Mutating a nanobody against a peptidase A2 domain-containing protein

The surface covered by this binder consisted of a helix, several neighbouring loops and a small part of a strand, with nonpolar side chains lying among charged ones. It belonged to a peptidase A2 domain-containing protein from Candidatus Blackburnbacteria, and the binder was a nanobody (VHH) of 116 residues. Every structure and every effect on binding described here was computed, and none was measured. Residues were numbered sequentially along each chain, without an antibody numbering scheme.

Target sequence: MNFPYLVLPGGSLTPRPLLPVTYKYKDYTTKDVLALVDSGADYSFASLRMALELGIKLKGKKQIPIRGFSGSVTECFPEQLFIRIAGREVLTTIYFGGPLTHEFIPIIGQETFFDKAKITFERYKQAFSVEWRNKPSKRK

Starting nanobody: QVQLQESGGGLVQAGGSLRLSCVASGRIDSNYIMVWFRQAPGKERKFVAAIWKSDTDYAESVKGRFTISRDNAKNTVHLQMNSLKPEDTAVYYCHSLSLKTLDDYWGKGTQVTVSS

Folding the sequences together gives this model.
Amino acid sequence: MNFPYLVLPGGSLTPRPLLPVTYKYKDYTTKDVLALVDSGADYSFASLRMALELGIKLKGKKQIPIRGFSGSVTECFPEQLFIRIAGREVLTTIYFGGPLTHEFIPIIGQETFFDKAKITFERYKQAFSVEWRNKPSKRK
Amino acid sequence: QVQLQESGGGLVQAGGSLRLSCVASGRIDSNYIMVWFRQAPGKERKFVAAIWKSDTDYAESVKGRFTISRDNAKNTVHLQMNSLKPEDTAVYYCHSLSLKTLDDYWGKGTQVTVSS
């Protein structure tokens, strides 16, 4: 599947590899949210606002300190949930945290999406592609 | 520990205004995120607005019409709702989340009805 690079509203004019993603927790599914496909991120991240919207209970969750590029540390709350990305639903751990503001764009990192797909970035074409390693889940 | 009580709901004509208040019985400090949600009959609960310290966030459908504010001295959060539309008809819930304890609390809700 082929996707264009997109420009984020209200900020940098640099086109980025963004995909529409839905996040599903129990009976709640978000609308499409543009997320950055980021090979430099170990994990997938989303805002605390999204966690609240999904109805995720944070009480009793282990807080994980995540160090950002600047060396600042953010306490994050991991939760497993289904995401729909590039035409497939995948069980994924999302680390929720960060500021409340909309400036925090969700990130899709190395764990899990990059384990399941060949992703080819062609920045000079402002395009990227996703080829899933395996066919949609089949029992045996 | 924290009990939340909403007030200020009611019936209003389209284009009108309402001001909701949420009074907390326990301390609300800078470690709390205060949130307004709303739920129309037969629909999922939806995020409306949130405030943490001086940081605010709004659902796109209410941006520019609704304003969330916080009075820490009175342990109260307000939602000023202007230019109301029939689509804003819902029960509005106040919600608090402690970033220290991760406890969350819900109010009982206040009905807002916007007639066309």
């Amino acid at each position: 599947m082929n996707f264009p690079y997109l420009v984020l509203p209200g900020g940098s004019l640099t086109p980025r590899p963004l995909l529409p993603v839905t996040y599903k927790y129990k009976d709640y599914t978000t609308k499409d949210v543009l997320a950055l496909v980021d090979s430099g991120a170990d994990y997938s991240f989303a805002s605390l606002r999204m966690a609240l919207e999904l109805g995720i209970k944070l009480k009793g969750k282990k807080q994980i300190p995540i160090r950002g590029f600047s060396g600042s540390v953010t306490e994050c709350f991991p939760e497993q949930l289904f995401i729909r990305i590039a035409g497939r639903e995948v069980l994924t751990t999302i680390y929720f945290g960060g500021p409340l503001t909309h400036e925090f764009i969700p990130i899709i990192g190395q764990e899990t999406f990059f384990d399941k797909a060949k992703i080819t970035f062609e920045r000079y074409k402002q395009a990227f592609s996703v080829e899933w390693r395996n066919k949609p889940s089949k029992r045996k | 520990q924290v009990q939340l009580q909403e007030s200020g709901g009611g019936l209003v004509q389209a284009g009108g205004s309402l001001r909701l208040s949420c009074v907390a019985s326990g301390r609300i400090d800078s470690n709390y995120i205060m949130v307004w949600f709303r739920q129309a009959p037969g629909k999922e609960r939806k995020f409306v607005a949130a405030i943490w310290k001086s940081d605010t966030d709004y659902a796109e459908s209410v941006k520019g019409r609704f304003t969330i504010s916080r009075d820490n001295a009175k342990n109260t959060v307000h939602l000023q709702m202007n230019s109301l539309k029939p689509e804003d008809t819902a029960v509005y819930y106040c919600h608090s989340l402690s970033l220290k304890t991760l406890d969350d609390y819900w109010g009982k809700g206040t009905q807002v009805t916007v007639s066309s």

In the starting model, the nanobody's framework lay against the target, with Phe37 on target Leu52, Phe47 on target Arg49 and Glu44 on target Tyr28. Asp57 in CDR2 formed a salt bridge with target Arg49. In CDR3, Leu102 rested on target Leu58, Lys59 and Phe77, while Asp103 and Asp104 paired with target Lys59 and Lys57, respectively. Each mutant was made from the best design so far and compared with it.

The S98N mutant, altered in CDR3, was expected to bind about as well as the starting design. Neither serine nor asparagine kept a steady contact with the target. A hydrogen bond appeared elsewhere, between binder Lys63 and target His102, but brought no evident benefit, and the mutation was not kept.

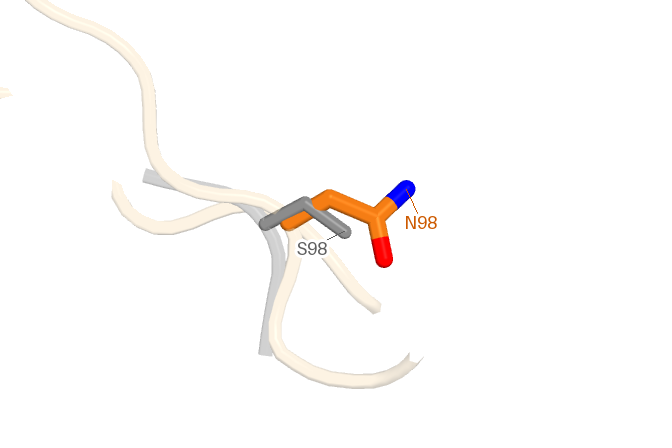
S98N is shown with no target residue near enough to draw, in the close-up colours of gray for the old side chain, orange for the new and blue for any target residues. Throughout, dashed lines are the polar contacts of just the one model drawn; the text counts only contacts that most of the models share.

Taken on its own, D55T in CDR2 appeared neutral for predicted binding. The aspartate had only grazed target Thr101, whereas the threonine packed against it, but binder Glu44 lost its contact with target Tyr28. The gain and loss may have cancelled, and the starting design remained in place.

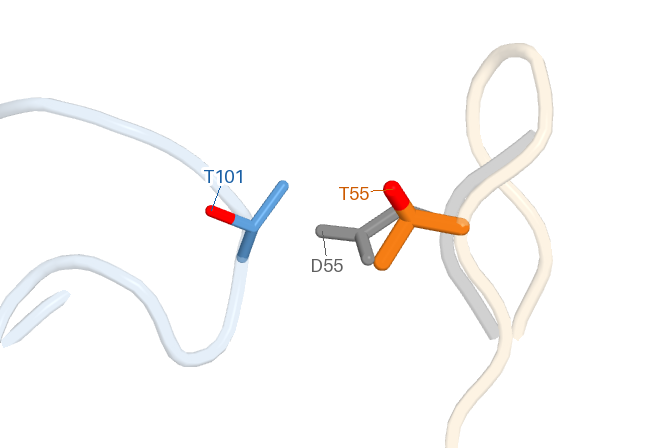
D55T is shown beside target Thr101, with the old binder laid onto the new pose.

Against the target, T56P+D57V+L97I was predicted to perform worse than the best design so far. The mutant could not be placed with confidence, so only the old contacts offered clues. In CDR2, Thr56 had no steady partner, and in CDR3, Leu97 lightly touched target Leu52 and Leu58. Valine could not reproduce the salt bridge from Asp57 to target Arg49, a plausible cost, although the mutations were not separated.

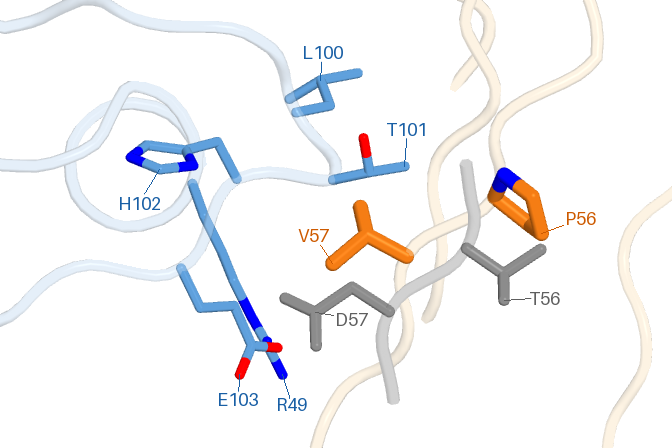
D57V and T56P are shown near target Arg49 and the Leu100 to Glu103 loop.

The I33L+D57M+D104P mutant was expected to bind more weakly than the best design so far. Its position on the target was also uncertain. Ile33 in CDR1 had made no steady contact, but the other mutations removed the acidic partners of target Arg49 and Lys57, and proline would also have constrained the CDR3 backbone. Any of these changes might have contributed.

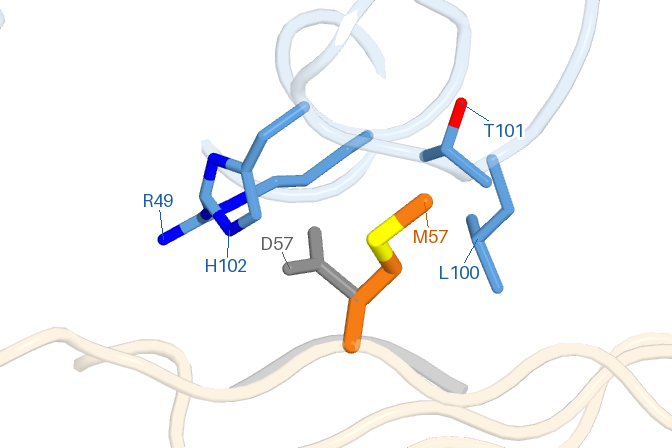
D57M is shown near target Arg49, Leu100, Thr101 and His102, with the mutant laid onto the earlier pose.

By itself, W52R in CDR2 appeared to favor binding in the model. The tryptophan had no steady target contact, and the arginine merely brushed target Leu100, too little to explain the improvement. W52R was carried forward, and in this new best design binder Asp57 packed against target Arg49, Leu100 and His102 while keeping its salt bridge.

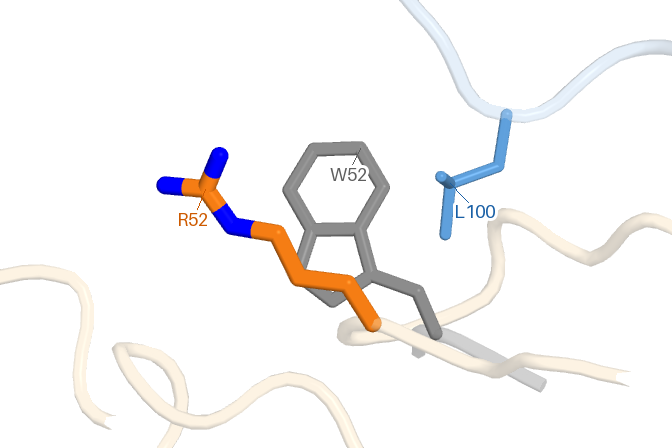
W52R is shown beside target Leu100.

Against the target, D57E performed worse in the prediction than the best design so far. No reliable binding mode emerged, even though glutamate retained the negative charge that had paired with target Arg49. Its extra methylene group may have been hard to accommodate among target Arg49, Leu100 and His102. Charge alone was evidently not enough at this CDR2 position.

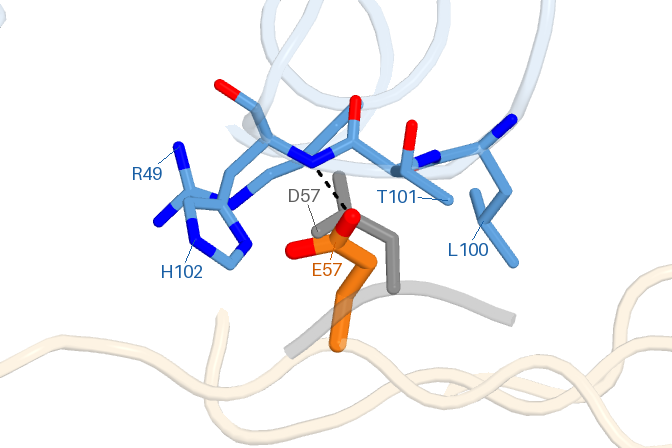
D57E is shown among target Arg49, Leu100, Thr101 and His102.

The D103L mutant, altered in CDR3, was expected to show weaker binding than the best design so far. Asp103 had both packed against target Lys59 and formed a salt bridge with it. Leucine has a similar branched shape but no charge, and the mutant lacked a dependable pose. Because this mutation stood alone, it suggested that the ion pair helped to hold CDR3 in place.

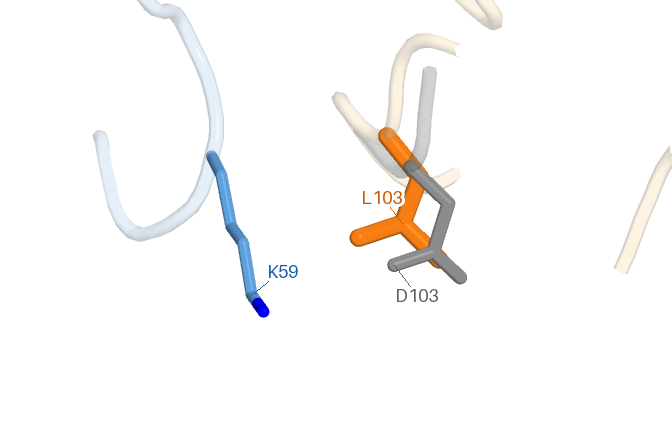
D103L is shown next to target Lys59.

Taken together, T101V+D103Y+D104R in CDR3 appeared strongly to disfavor binding in the model. Binder Thr101 had only skimmed target Lys59, but the two aspartates had paired with target Lys59 and Lys57. The mutant removed both negative charges and brought a positive one toward these lysines. Repulsion was a reasonable explanation, though there was no trustworthy structure in which to check it.

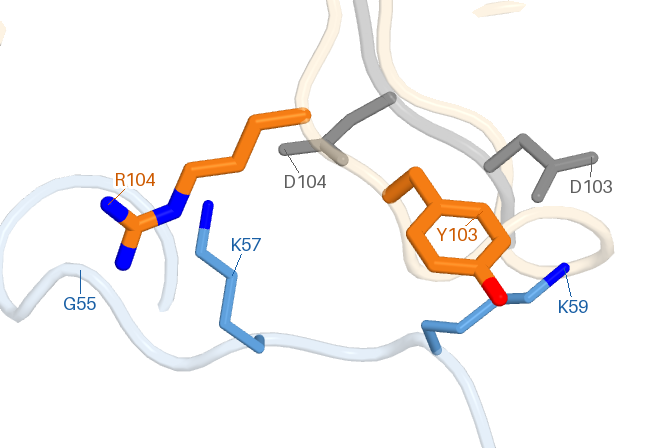
D104R and D103Y are shown near target Gly55, Lys57 and Lys59, with the mutant laid onto the earlier pose.

Against the target, Y58M in CDR2 was predicted to perform on par with the best design so far. Tyr58 had hydrogen-bonded to target Arg49 through its backbone, while the methionine made no steady contact. Meanwhile, the backbone of binder Arg45 gained a hydrogen bond to target Tyr28. The aromatic ring seemed dispensable, but the mutation offered no advantage and was set aside.

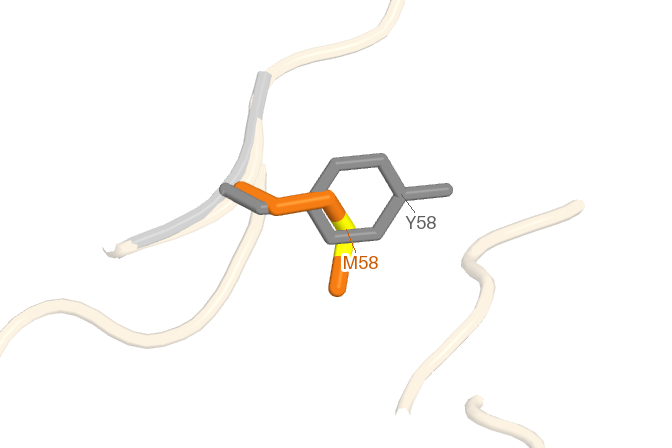
Y58M is shown with the old binder laid onto the new pose and no target residue within drawing range.

The I51L+T56Y+D57N+D103G mutant was expected to bind far more weakly than the best design so far. In CDR2, Ile51 and Thr56 had made only glancing contacts with target Leu100 and Thr101, respectively. The other mutations removed the charges that paired with target Arg49 and Lys59, and no convincing complex was obtained. The loss of Asp103 was a likely contributor, given the result with D103L.

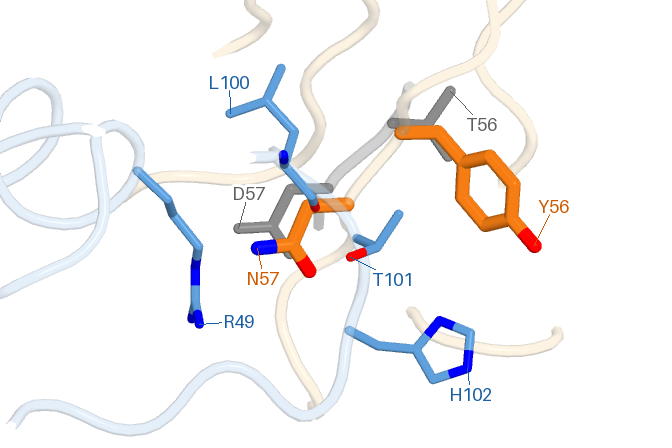
D57N and T56Y are shown near target Arg49, Leu100, Thr101 and His102.

As a group, D57W+T101S+D103Y appeared to lower predicted binding greatly. Here too the pose was unresolved. Shortening binder Thr101 affected only a faint contact with target Lys59, whereas bulky aromatic rings replaced the aspartates facing target Arg49 and Lys59. Crowding, lost charge pairing or both could have been responsible.

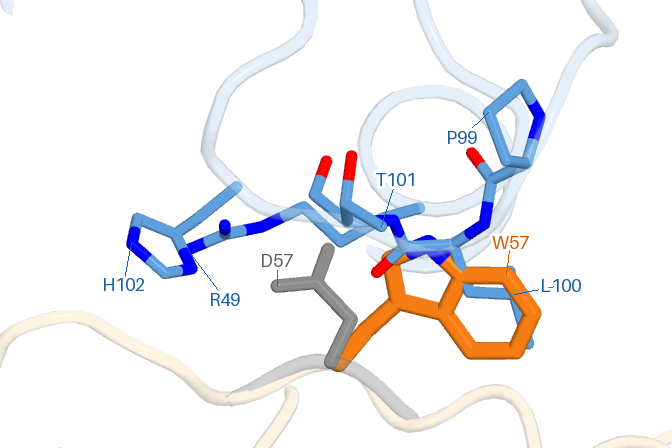
D57W is shown near target Arg49 and the Pro99 to His102 loop, with the mutant laid onto the earlier pose.

Against the target, D57S+T101S+D104Q was predicted to perform better than the best design so far. The nanobody shifted its pose and exchanged salt bridges for hydrogen bonds. In CDR2, Ser57 hydrogen-bonded to target Arg49 and to the backbone of target Thr101, against which it also packed. In CDR3, Gln104 gave up the aspartate's pairing with target Lys57, instead packing on target Leu58 and bonding to its backbone, while Ser101 still only grazed target Lys59. The backbone of binder Phe47 gained a hydrogen bond to target Glu53.

Neutral polar groups can donate hydrogen bonds to a backbone, which a charged carboxylate cannot, and this may have suited the new pose. No single mutation could be credited, and all three were carried forward.

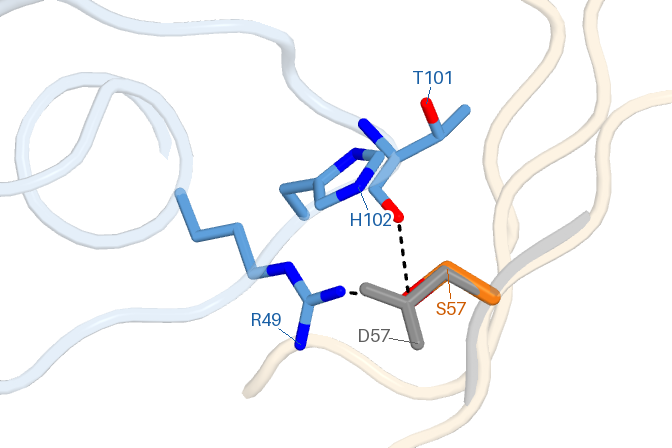
D57S is shown with target Arg49, Thr101 and His102, with the old binder laid onto the new pose.

The H95F mutant, altered at the base of CDR3, was expected to bind more strongly than the best design so far. Histidine had scarcely reached target Leu52, but phenylalanine packed against it, and its nonpolar ring was probably a better match for the leucine. In the framework, Arg45 gained a hydrogen bond to the backbone of target Glu53, and Lys46 packed on the same residue. Although binder Gln104 no longer packed on target Leu58, H95F was retained.

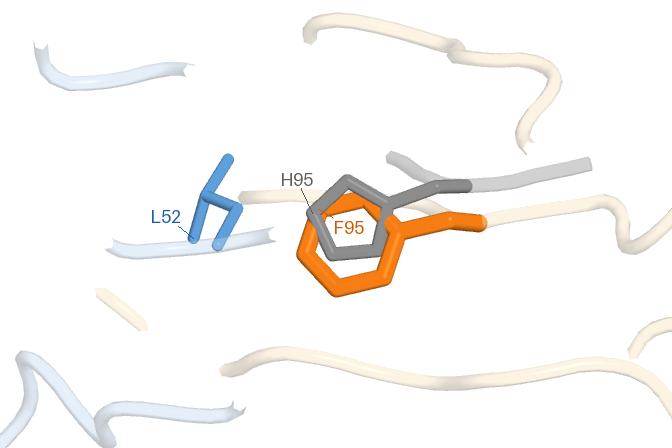
H95F is shown beside target Leu52.

In combination, R52Y+K100E+Q104E appeared to disfavor binding in the model. In CDR2, Arg52 had by then no steady contact, and tyrosine just touched target Thr101. CDR3 position 100 had no steady partner with either side chain. Glu104 formed a salt bridge with target Lys57 in place of the glutamine's hydrogen bonds to the backbone of target Ile56 and Leu58, and binder Arg45 lost its bond to target Glu53. The backbone bonds may have been worth more than the ion pair, but the loss of Arg52 could also have mattered.

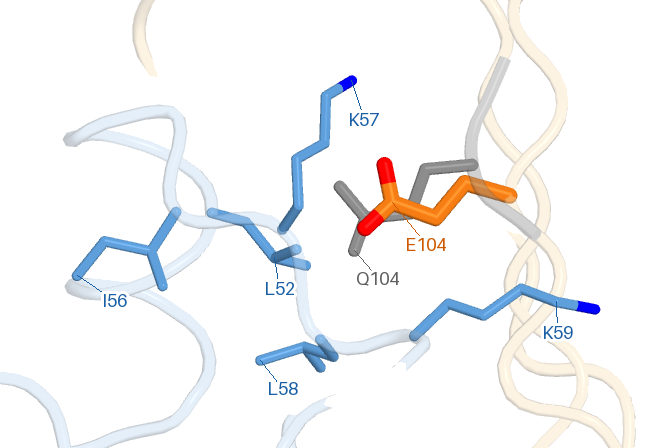
Q104E is shown near target Leu52 and the Ile56 to Lys59 loop.

Against the target, I33F+L102P+D103E+Q104T was predicted to perform far worse than the best design so far. Ile33 in CDR1 had come to pack on target Leu100, and the three CDR3 residues had gripped the loop from target Ile56 to Lys59, with Leu102 also reaching target Phe77. Proline would have reduced that packing, glutamate lengthened the acidic side chain, and threonine shortened the hydrogen-bond donor. Without a secure pose, their effects could not be distinguished.

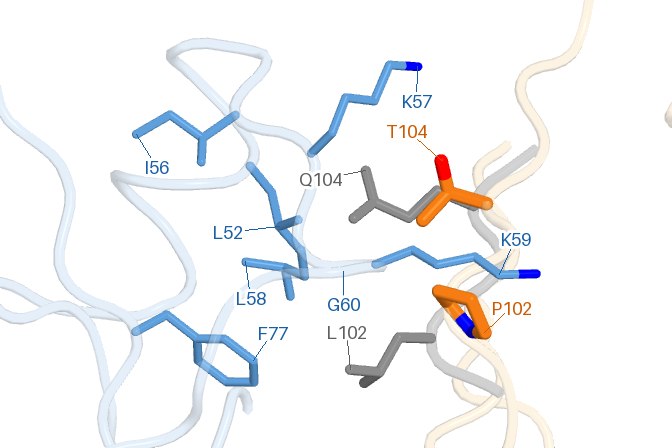
L102P and Q104T are shown near target Leu52, Ile56 to Gly60 and Phe77, with the mutant laid onto the earlier pose.

The S57V+S101R+D103A mutant was expected to show much weaker binding than the best design so far. Its placement was again doubtful. Ser57 had packed on target Thr101 and bonded to the backbone of target Leu100, and valine lacked its hydroxyl group. In CDR3, arginine put a positive charge near target Lys59 just as alanine removed that lysine's acidic partner, probably an unfavorable combination.

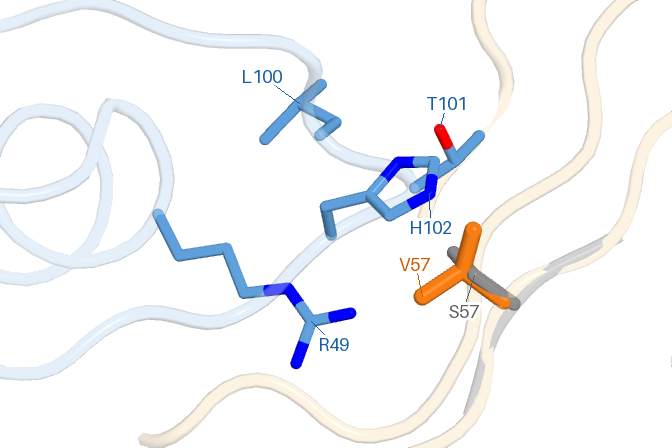
S57V is shown near target Arg49, Leu100, Thr101 and His102, with the mutant laid onto the earlier pose.

Taken on its own in this later background, S98N again appeared neutral for predicted binding. Neither side chain at this CDR3 position engaged the target steadily, and the best design so far was unchanged.

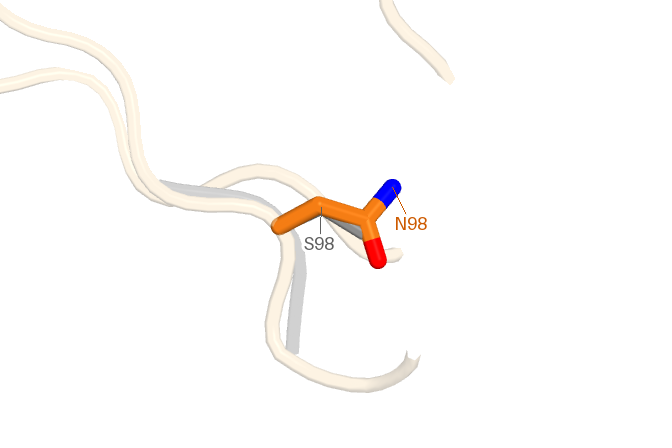
S98N is shown with no target residue close enough to appear.

Against the target, S54D+T56P+Y58F+S98N was predicted to perform better than the best design so far. CDR2 positions 54 and 56 and CDR3 position 98 made no steady contacts before or after, and Phe58 touched target Arg49 as lightly as the tyrosine had. The contacts therefore did not explain the gain. Proline might have stiffened CDR2, but its effect was never isolated. All four mutations were kept.

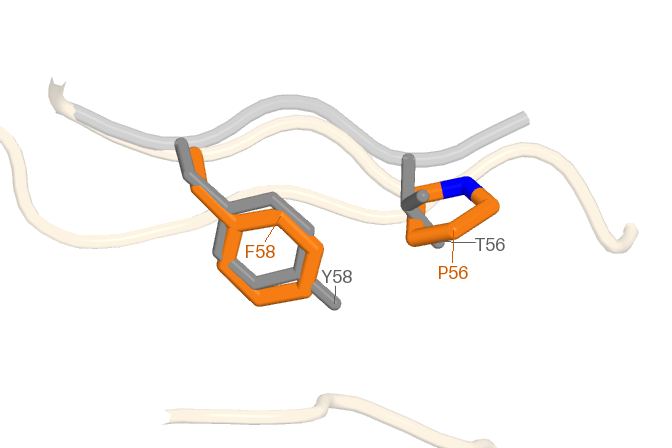
Y58F and T56P are shown with no target residue near enough to include.

This mutant was the best design overall, carrying W52R+S54D+T56P+D57S+Y58F+H95F+S98N+T101S+D104Q. It was predicted to bind far better than the starting nanobody, although its modelled interface was only moderately certain.

Final nanobody: QVQLQESGGGLVQAGGSLRLSCVASGRIDSNYIMVWFRQAPGKERKFVAAIRKDDPSFAESVKGRFTISRDNAKNTVHLQMNSLKPEDTAVYYCFSLNLKSLDQYWGKGTQVTVSS

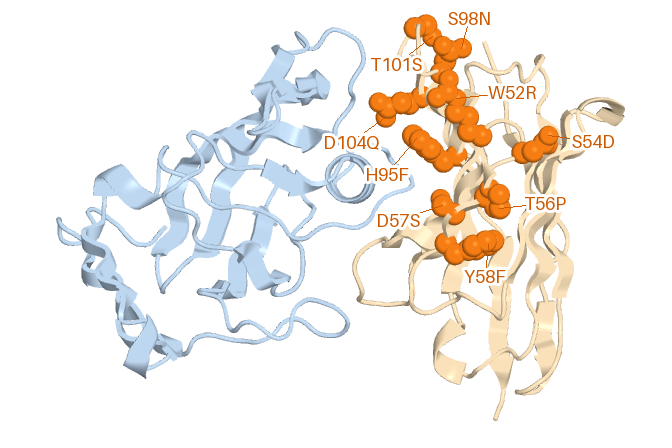
The whole final complex is shown with the target in pale blue, the binder in pale orange and the side chains that differ from the start as orange spheres.

The predictions favored a binder that covered the target's exposed leucines with nonpolar side chains: Phe37 and Phe95 on target Leu52, Leu97 and Leu102 on target Leu58, and Ile33 on target Leu100. Binder Leu102 also reached target Phe77. The framework carried much of the remaining interface, with Phe47 on target Arg49, Arg45 on target Tyr28, Glu44 on target Lys31 and Lys46 forming a salt bridge with target Glu53. Of these binder positions, only 95 was tested alone, and it preferred phenylalanine to histidine.

Among the polar contacts, the predictions favored aspartate at binder position 103, opposite target Lys59, since every mutant that replaced it fared worse. Position 57 suited a short polar side chain, aspartate or serine, and position 104 suited a glutamine able to bond to the target's backbone, although serine and glutamine were introduced only together with T101S. Arginine was preferred to tryptophan at position 52, for reasons that remained unclear. The changes to avoid, judged largely from combined mutations, were longer or nonpolar side chains at position 57, proline at 102 or 104, and positive charge facing target Lys57 and Lys59.